Design review of a minibinder against a Peribacillus head fiber protein

The target was a head fiber protein from Peribacillus, and the sequence used may represent a single domain. Its binding site consisted of strands and adjoining loops, with a mix of hydrophobic, polar and charged residues.

Target sequence: MTNFKAVVVEDIQANRLVVLAVKEKENEINIRLAQEGEVPDLLATRAIKEGETVYVTIKNRETWKAEAGAEIQAGVSVGTGKDGKIVEALGEDAPTIIGYSINAKMQGKLLAMSVM

Starting binder, 93 residues: SLEEERRILREALDEFVSFLRGSPFFRERAGGAIERLASRRDSSDYESMADLLDELLELAAGAEEDDRQDFVYEFLRFRTQLRIVRQLAAAAQ

Co-folded model of the target and the binder:
């Protein structure tokens, strides 16, 4: 099973979208919250604290359960909203599409999305 | 735009292949997979690229920690861009 070590650079709640960066001189991989509209690298499945070193397991294809930042219908395009939450990616000002919702969910609930 | 994201994907693929070719571990164990991935540089066969990523990811489990750390960064850069292109291509249909 392929895993790697990363250092958390801010407090992140469970089920939030995150991104990785490499700190070149240290060859250190850092984890931070994905910003609105940003394409995430991973999902934080549990709460993680600033300064914590975590081991992360990577899978190429998976379903993510991310907290919904608004009401989301089933079978729609989704993207990154505020606070690393998932929102619908529909209309002219939509965030970059990162996947498709499997189920309908109310704001605050965990939404399953297909991530290729 | 899809065209712009495809250009970025090709750049990410070139960087990933260069990393893999420069790694004794991957060169010895995955030469065929590396060259098959490289040959798809101008292809729209994104499913075959994803299959090759699965293969390379499984091989990376046997690498030493420093090599896994370097691999993961390059792998994720490529995988993230591949996901963007796949989503845009699907939406265009």
């Amino acid at each position: 099973m392929t895993n790697f070590k990363a250092v958390v650079v801010e407090d992140i709640q469970a089920n939030r979208l995150v991104v990785l960066a490499v700190k070149e001189k240290e060859n250190e991989i850092n984890i931070r919250l994905a910003q609105e509209g940003e394409v995430p690298d991973l999902l934080a499945t549990r709460a993680i604290k600033e300064g914590e070193t975590v081991y992360v397991t990577i899978k190429n294809r998976e379903t993510w359960k991310a907290e919904a930042g608004a009401e989301i219908q089933a079978g729609v395009s989704v993207g990154t909203g505020k606070d690393g939450k998932i929102v619908e990616a529909l209309g002219e000002d939509a965030p970059t599409i990162i996947g498709y919702s499997i189920n309908a969910k109310m704001q605050g609930k965990l939404l399953a999305m297909s991530v290729m | 735009s899809l065209e712009e994201e495809r250009r970025i994907l090709r750049e990410a693929l070139d960087e990933f292949v260069s990393f893999l070719r420069g790694s004794p571990f991957f060169r010895e164990r995955a030469g065929g997979a590396i060259e098959r991935l490289a040959s798809r540089r101008d292809s729209s066969d994104y499913e075959s690229m994803a299959d090759l990523l699965d293969e390379l990811l499984e091989l990376a489990a046997g690498a030493e920690e420093d090599d896994r750390q370097d691999f993961v960064y390059e792998f994720l850069r490529f995988r993230t861009q591949l996901r963007i292109v796949r989503q845009l291509a699907a939406a265009a249909q």

Every structure and binding verdict here came from computation, with no experimental measurement behind it. The binder met the target through helices 3 and 4. Each candidate was made from the template, meaning the best design up to that point.

The first candidate combined E65H and Y73H in helix 4. Binder Glu65 had formed a salt bridge with target Lys5, and Tyr73 had rested against target Val22. With both edits in place, the binder was predicted to underperform the template by a wide margin. The histidines kept the same partners, but the salt bridge was gone. Losing that charge pair may have mattered, though neither edit was tested alone.

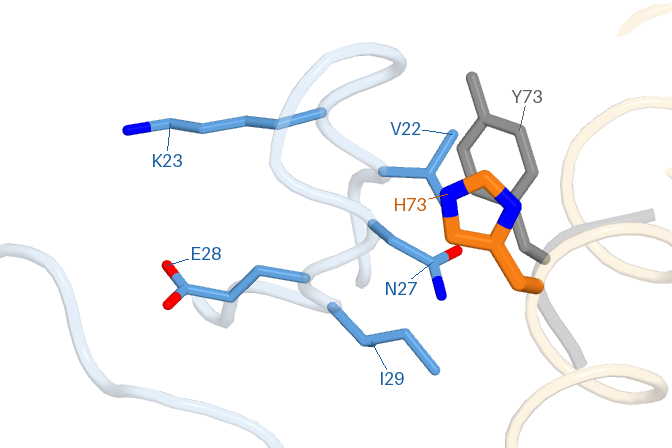
Y73H near target Val22, Lys23, Asn27, Glu28 and Ile29, with the old side chain gray, the new one orange and target residues blue. The close-ups each come from a single predicted structure, whose polar contacts are dashed; the discussion ignores those that don't recur across predictions.

T80W replaced a helix 4 threonine that lay against target Val39 and hydrogen-bonded to target Asp41. With this edit, predicted affinity fell. The tryptophan kept neither contact and only grazed target Glu38, which suggested that its bulky ring did not fit the spot.

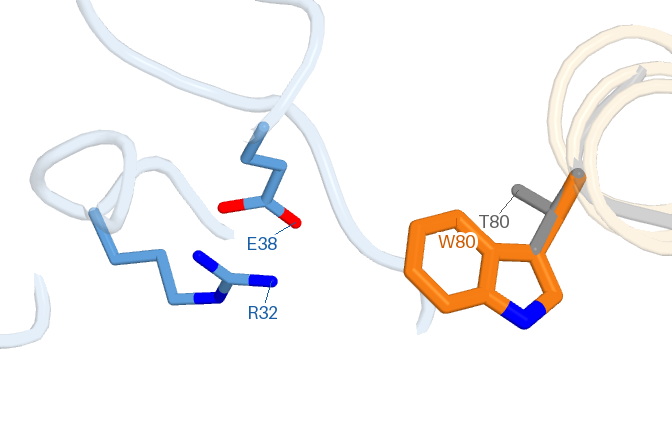
T80W with target Arg32 and Glu38.

E58D and A61P came together in helix 3. Binder Glu58 had brushed target Thr2, while Ala61 had contacted target Met1 and Thr2 and made a backbone hydrogen bond to the latter. With the pair engineered in, the target was expected to find the binder a looser partner. Asp58 gained a salt bridge with target Lys59, but Pro61 made no stable contact, the binder shifted, and its Leu57 let go of Thr2. Proline, which lacks an amide hydrogen and distorts helices, was the likelier cause, but it was not isolated.

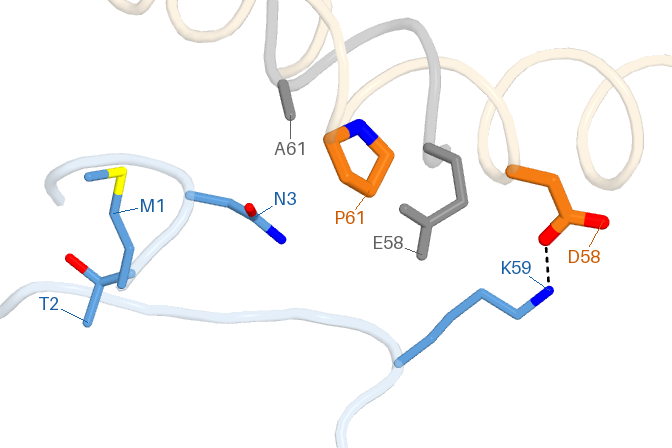
A61P and E58D with target Met1, Thr2, Asn3 and Lys59.

D70Q changed a helix 4 aspartate that had only skimmed target Asn27. The takeaway was that predicted binding held steady. The glutamine formed a hydrogen bond to Asn27, apparently worth little, and the edit was not kept.

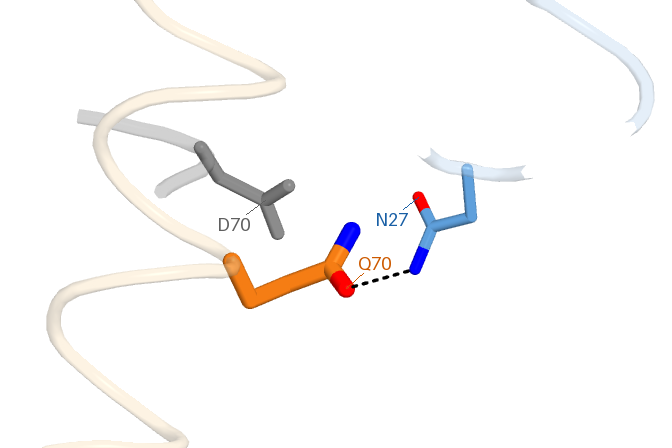
D70Q with target Asn27.

The next candidate carried D51V and L53H in helix 3. Binder Asp51 had made a salt bridge with target Arg61, and Leu53 had lightly touched target Asn60. The pair made the binder bind worse in the model. Neither new residue held a lasting contact. The missing salt bridge was a plausible cause, although replacing a leucine with a polar ring could also have unsettled the binder's fold.

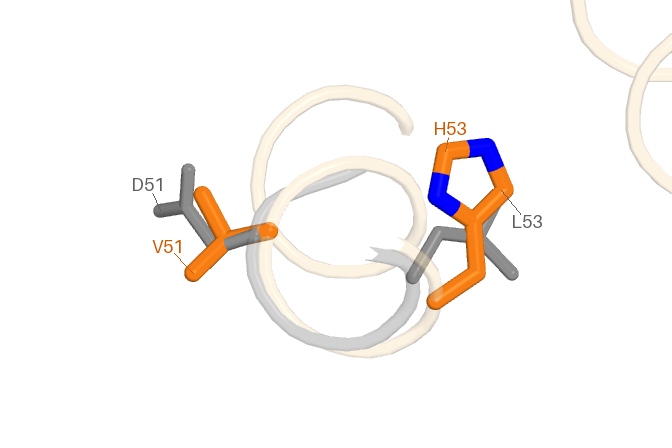
D51V and L53H, with no target residue near enough to draw.

A60V enlarged a helix 3 alanine that had just reached target Thr2. The prediction placed it below the template. Valine settled against Thr2, but the binder moved, and its Leu57 and Ala61 both lost their backbone hydrogen bonds to that residue. The added bulk seemed to displace interactions more useful than the one it created.

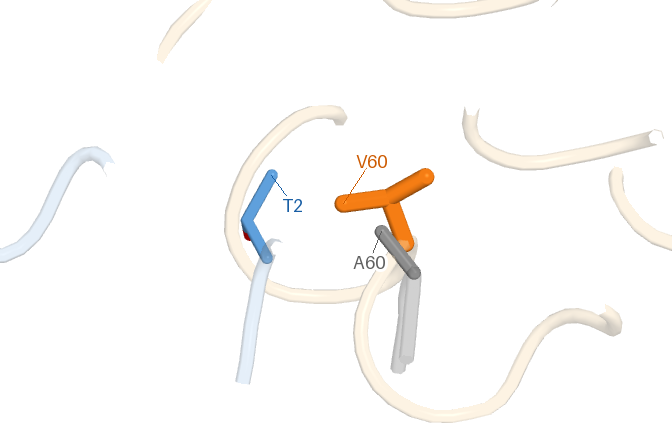
A60V with target Thr2.

R79V and Q87R were paired in helix 4. Binder Arg79 had hydrogen-bonded to the backbone of target Asp41 and Lys59, while Gln87 had leaned on target Ile97 and hydrogen-bonded to target Tyr100. With these edits in place, the binder was predicted to underperform the template. Neither replacement engaged the target consistently, and in the shifted pose binder Ala61 lost its bond to target Thr2. This candidate alone could not separate the two effects.

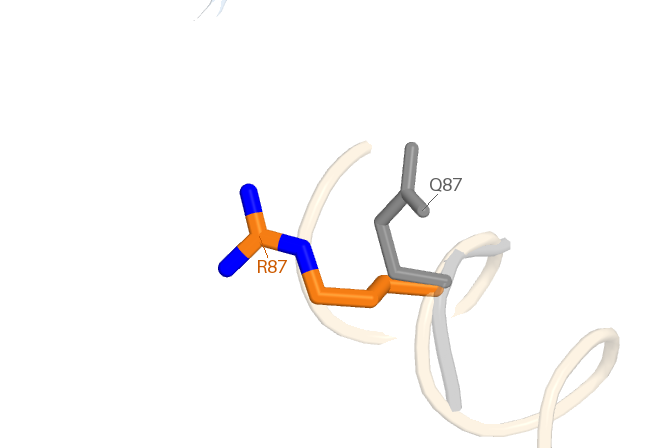
Q87R, with no target residue within drawing distance.

R79V was then tried alone, replacing the same arginine that had reached the backbone of target Asp41 and Lys59. With this edit, computed affinity fell sharply. Valine made no stable contact, and the binder changed position. A short nonpolar side chain cannot donate hydrogen bonds to backbone carbonyls, which probably accounted for the loss. The contacts did not explain why the drop had been milder alongside Q87R.

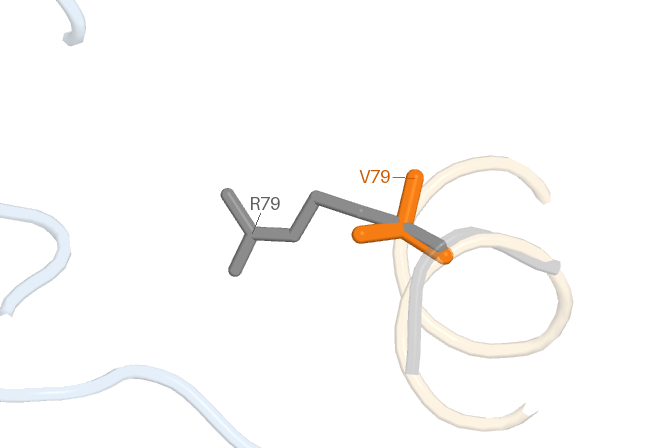
R79V, with no target residue close enough to show.

A61P and Q87A altered both contacting helices. Binder Ala61 had sat against target Met1 and Thr2, and Gln87 had engaged target Ile97 and Tyr100. With these built in, the target was expected to find the binder a much looser partner. Both positions lost their hold. The binder shifted, its Glu58 gaining a hydrogen bond to target Asn60 while its Leu57 separated from Thr2. That separation occurred in both proline candidates, hinting at a shared cause, but the contribution of Q87A remained unknown.

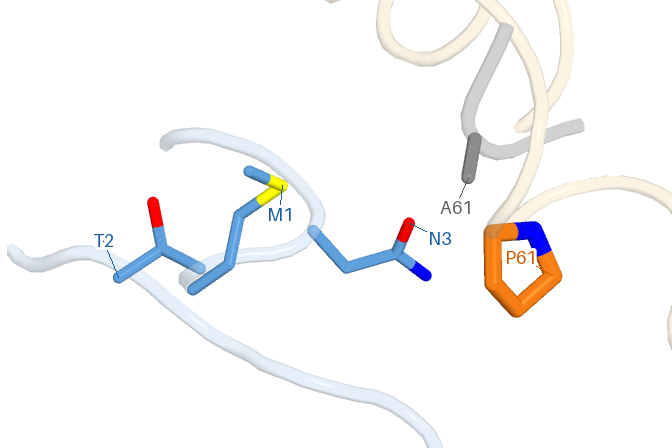
A61P with target Met1, Thr2 and Asn3.

A61F put an aromatic ring in place of that same alanine beside target Met1 and Thr2. Here the takeaway was that modelled binding deteriorated. Phenylalanine lay against target Thr2 and Ile58 but lacked the backbone hydrogen bond, and as the binder moved, its Leu57 lost both of those partners. As with A60V, there appeared to be little room for a larger residue here.

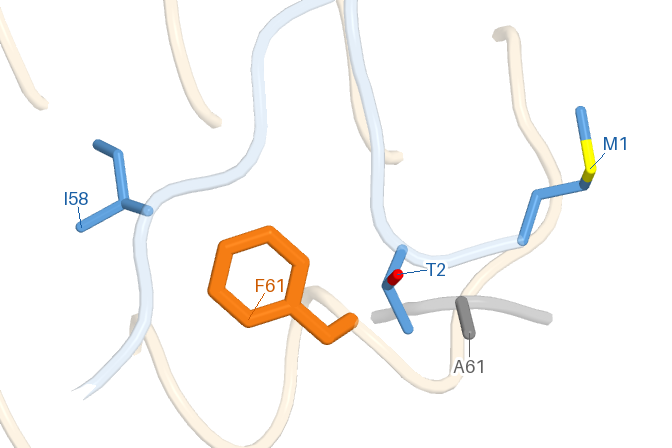
A61F with target Met1, Thr2 and Ile58.

R79H exchanged the binder arginine bonded to the backbone of target Asp41 and Lys59. It was predicted to make the binder bind far worse. Histidine hydrogen-bonded to target Asn60 instead. Taken with the valine result, this suggested that polarity alone was insufficient and that the position relied on arginine's reach and multiple hydrogen bond donors.

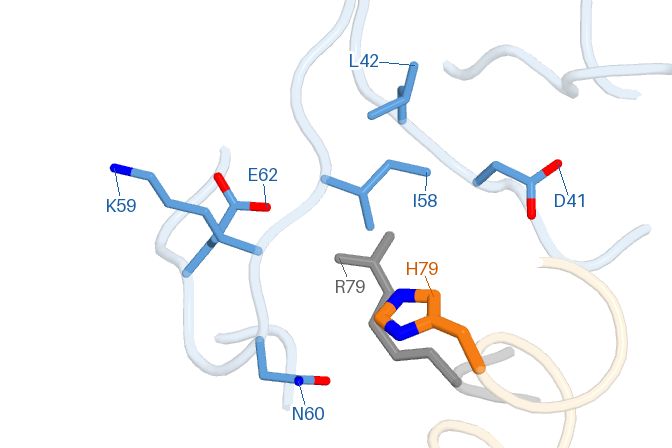
R79H with target Asp41, Leu42, Ile58, Lys59, Asn60 and Glu62.

T80R changed the binder threonine that contacted target Val39 and hydrogen-bonded to target Asp41. The prediction placed it above the template, and it became the new template. Arginine kept the Val39 contact and formed a salt bridge with Asp41. Elsewhere, binder Ala50 gained a backbone hydrogen bond to target Arg61, and binder Tyr73 moved from target Val22 to Leu20 and Lys23. Unlike tryptophan, arginine probably suited both neighbors, offering a flexible hydrocarbon stem to the valine and a positive tip to the aspartate.

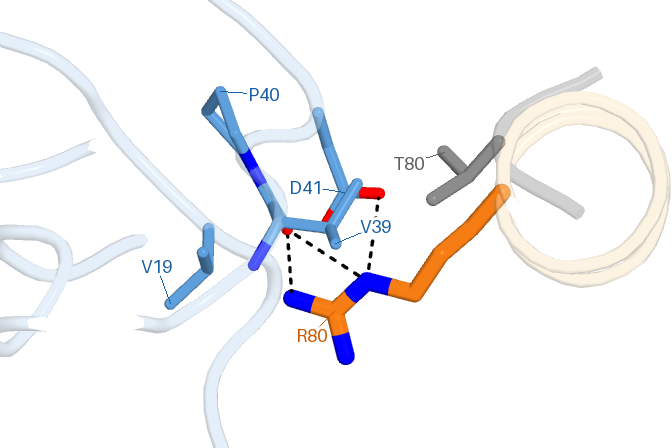
T80R with target Val19, Val39, Pro40 and Asp41.

A50M lengthened a helix 3 alanine whose backbone had hydrogen-bonded to target Asn60 and Arg61. With it in place, the binder was predicted to match the template, so the edit was not retained. The Asn60 bond survived, while the Arg61 bond and the contact of binder Phe75 with Asn60 disappeared. A position that interacted through its backbone may have been fairly indifferent to its side chain.

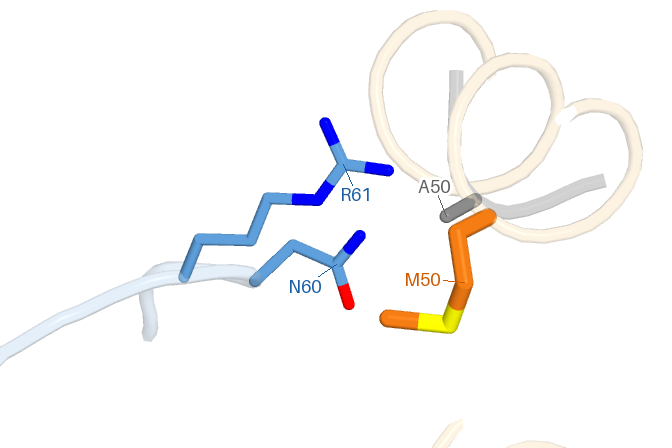
A50M with target Asn60 and Arg61.

R80H replaced the recently introduced arginine, which lay along target Val39 and paired with target Asp41. With this edit, predicted affinity fell. Histidine found no lasting partner, and the binder repositioned. Some contacts appeared, including a hydrogen bond from binder Glu65 to target Tyr55, but binder Glu47 lost its salt bridge with target Arg61 and Ala50 lost its backbone bonds. Histidine was probably too short and too weakly charged to stand in for arginine.

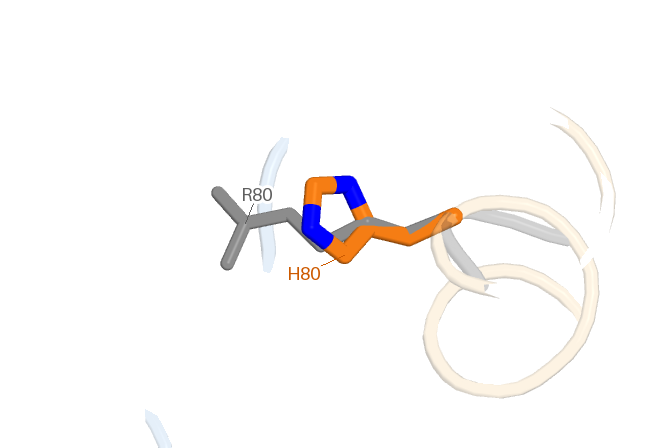
R80H, with no target residue near enough to include.

R68S and L76H were combined in helix 4. Binder Arg68 had touched target Thr2 and hydrogen-bonded to the backbone of target Asn3, while Leu76 had nestled against target Leu20 and Ile58. With both engineered in, the target was expected to find the binder a far looser partner. The binder could not be placed reliably, so no new contacts could be read. Either the shortened side chain at 68 or a polar ring on a hydrophobic patch might have been responsible.

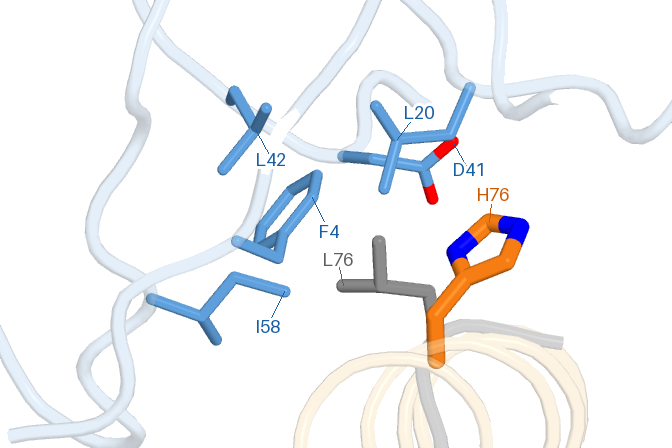
L76H with target Phe4, Leu20, Asp41, Leu42 and Ile58.

Another candidate joined L59V in helix 3 with Q87G in helix 4. Binder Leu59 had made no regular target contact, whereas Gln87 had rested on target Ile97 and Met116 and hydrogen-bonded to target Tyr100. The takeaway was that predicted binding improved, and both edits joined T80R in the template.

Val59 still had no stable target partner, and Gly87 only grazed target Thr96, Ile97 and Met116. Binder Arg83 gained contact with target Val39 and a hydrogen bond to the backbone of target Pro40, and binder Val72 picked up target Ile58. Meanwhile, binder Gln69 and Asp70 lost hydrogen bonds to target Asn27. Helix 4 may have settled more favorably, but the edited residues' own contacts did not explain the gain, and neither edit could be credited alone.

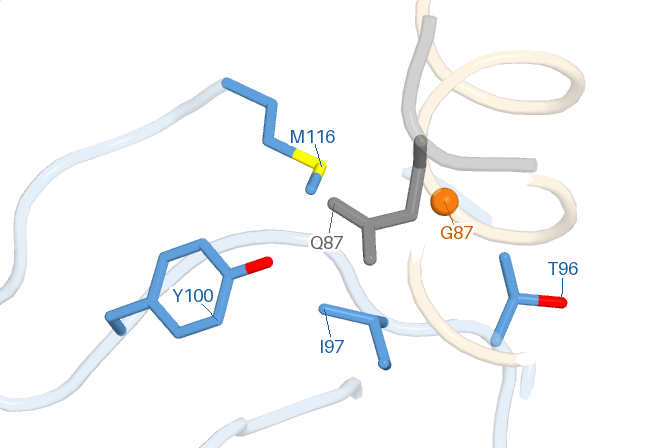
Q87G with target Thr96, Ile97, Tyr100 and Met116.

V72D changed a helix 4 valine that sat among target Phe4, Ile29 and Ile58. It made the binder bind far worse in the model. Aspartate stayed against Phe4 and Ile58 but lost Ile29, and binder Glu65 and Gln69 both released target Lys5, although some new contacts formed elsewhere. The likely cost was burying a negative charge among hydrophobic side chains.

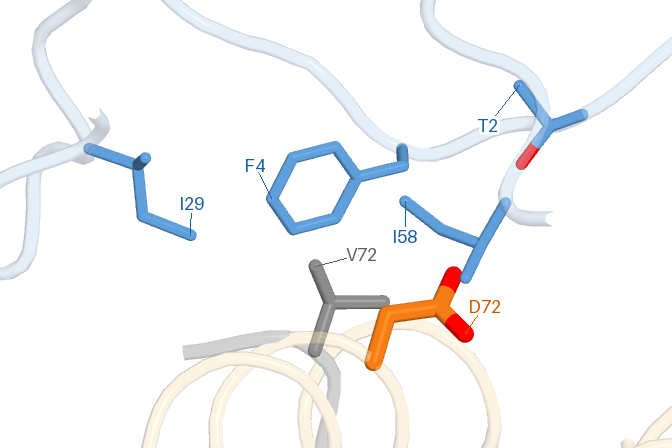
V72D with target Thr2, Phe4, Ile29 and Ile58.

The best design overall carried L59V, T80R and Q87G. It was predicted to bind far better than the starting binder, and its interface was modelled with confidence.

Final sequence: SLEEERRILREALDEFVSFLRGSPFFRERAGGAIERLASRRDSSDYESMADLLDELLEVAAGAEEDDRQDFVYEFLRFRRQLRIVRGLAAAAQ

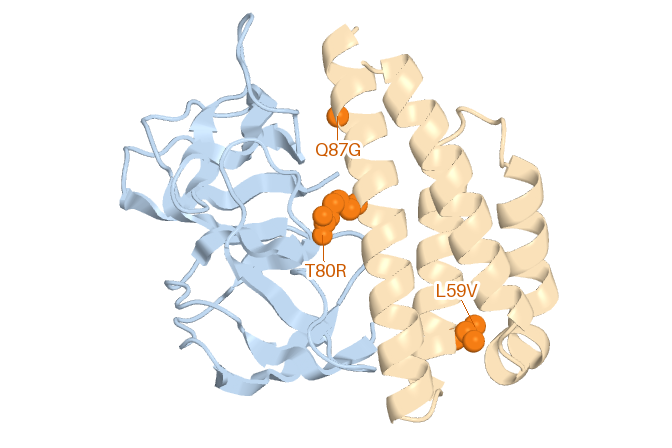
The final complex, with the target pale blue, the binder pale orange and the side chains that differ from the start as orange spheres.

For this target, the predictions favored a hydrophobic center on helix 4, with binder Val72 and Leu76 covering target Phe4, Leu20, Ile29 and Ile58, and Tyr73 alongside. Next to it they favored arginine at binder position 79, reaching the backbone of target Asp41 and Lys59, and at position 80, spanning target Val39 and the Asp41 side chain. Single edits supported the preferences at 72, 79 and 80, while the evidence for 73 and 76 came from paired edits.

The favored design also kept binder Glu47, Asp51 and Asp54 around target Arg61, Glu65 beside target Lys5, and Arg68 on target Asn3, though none was tested alone. On helix 3, the predictions preferred small alanines at 60 and 61, with the backbone of Leu57 and Ala61 bonded to target Thr2. Glutamine at binder position 87 was dispensable, at least when glycine replaced it together with L59V. The predictions argued against added bulk at 60 or 61, proline at 61, a negative charge at 72, shorter side chains at 79, and tryptophan or histidine at 80.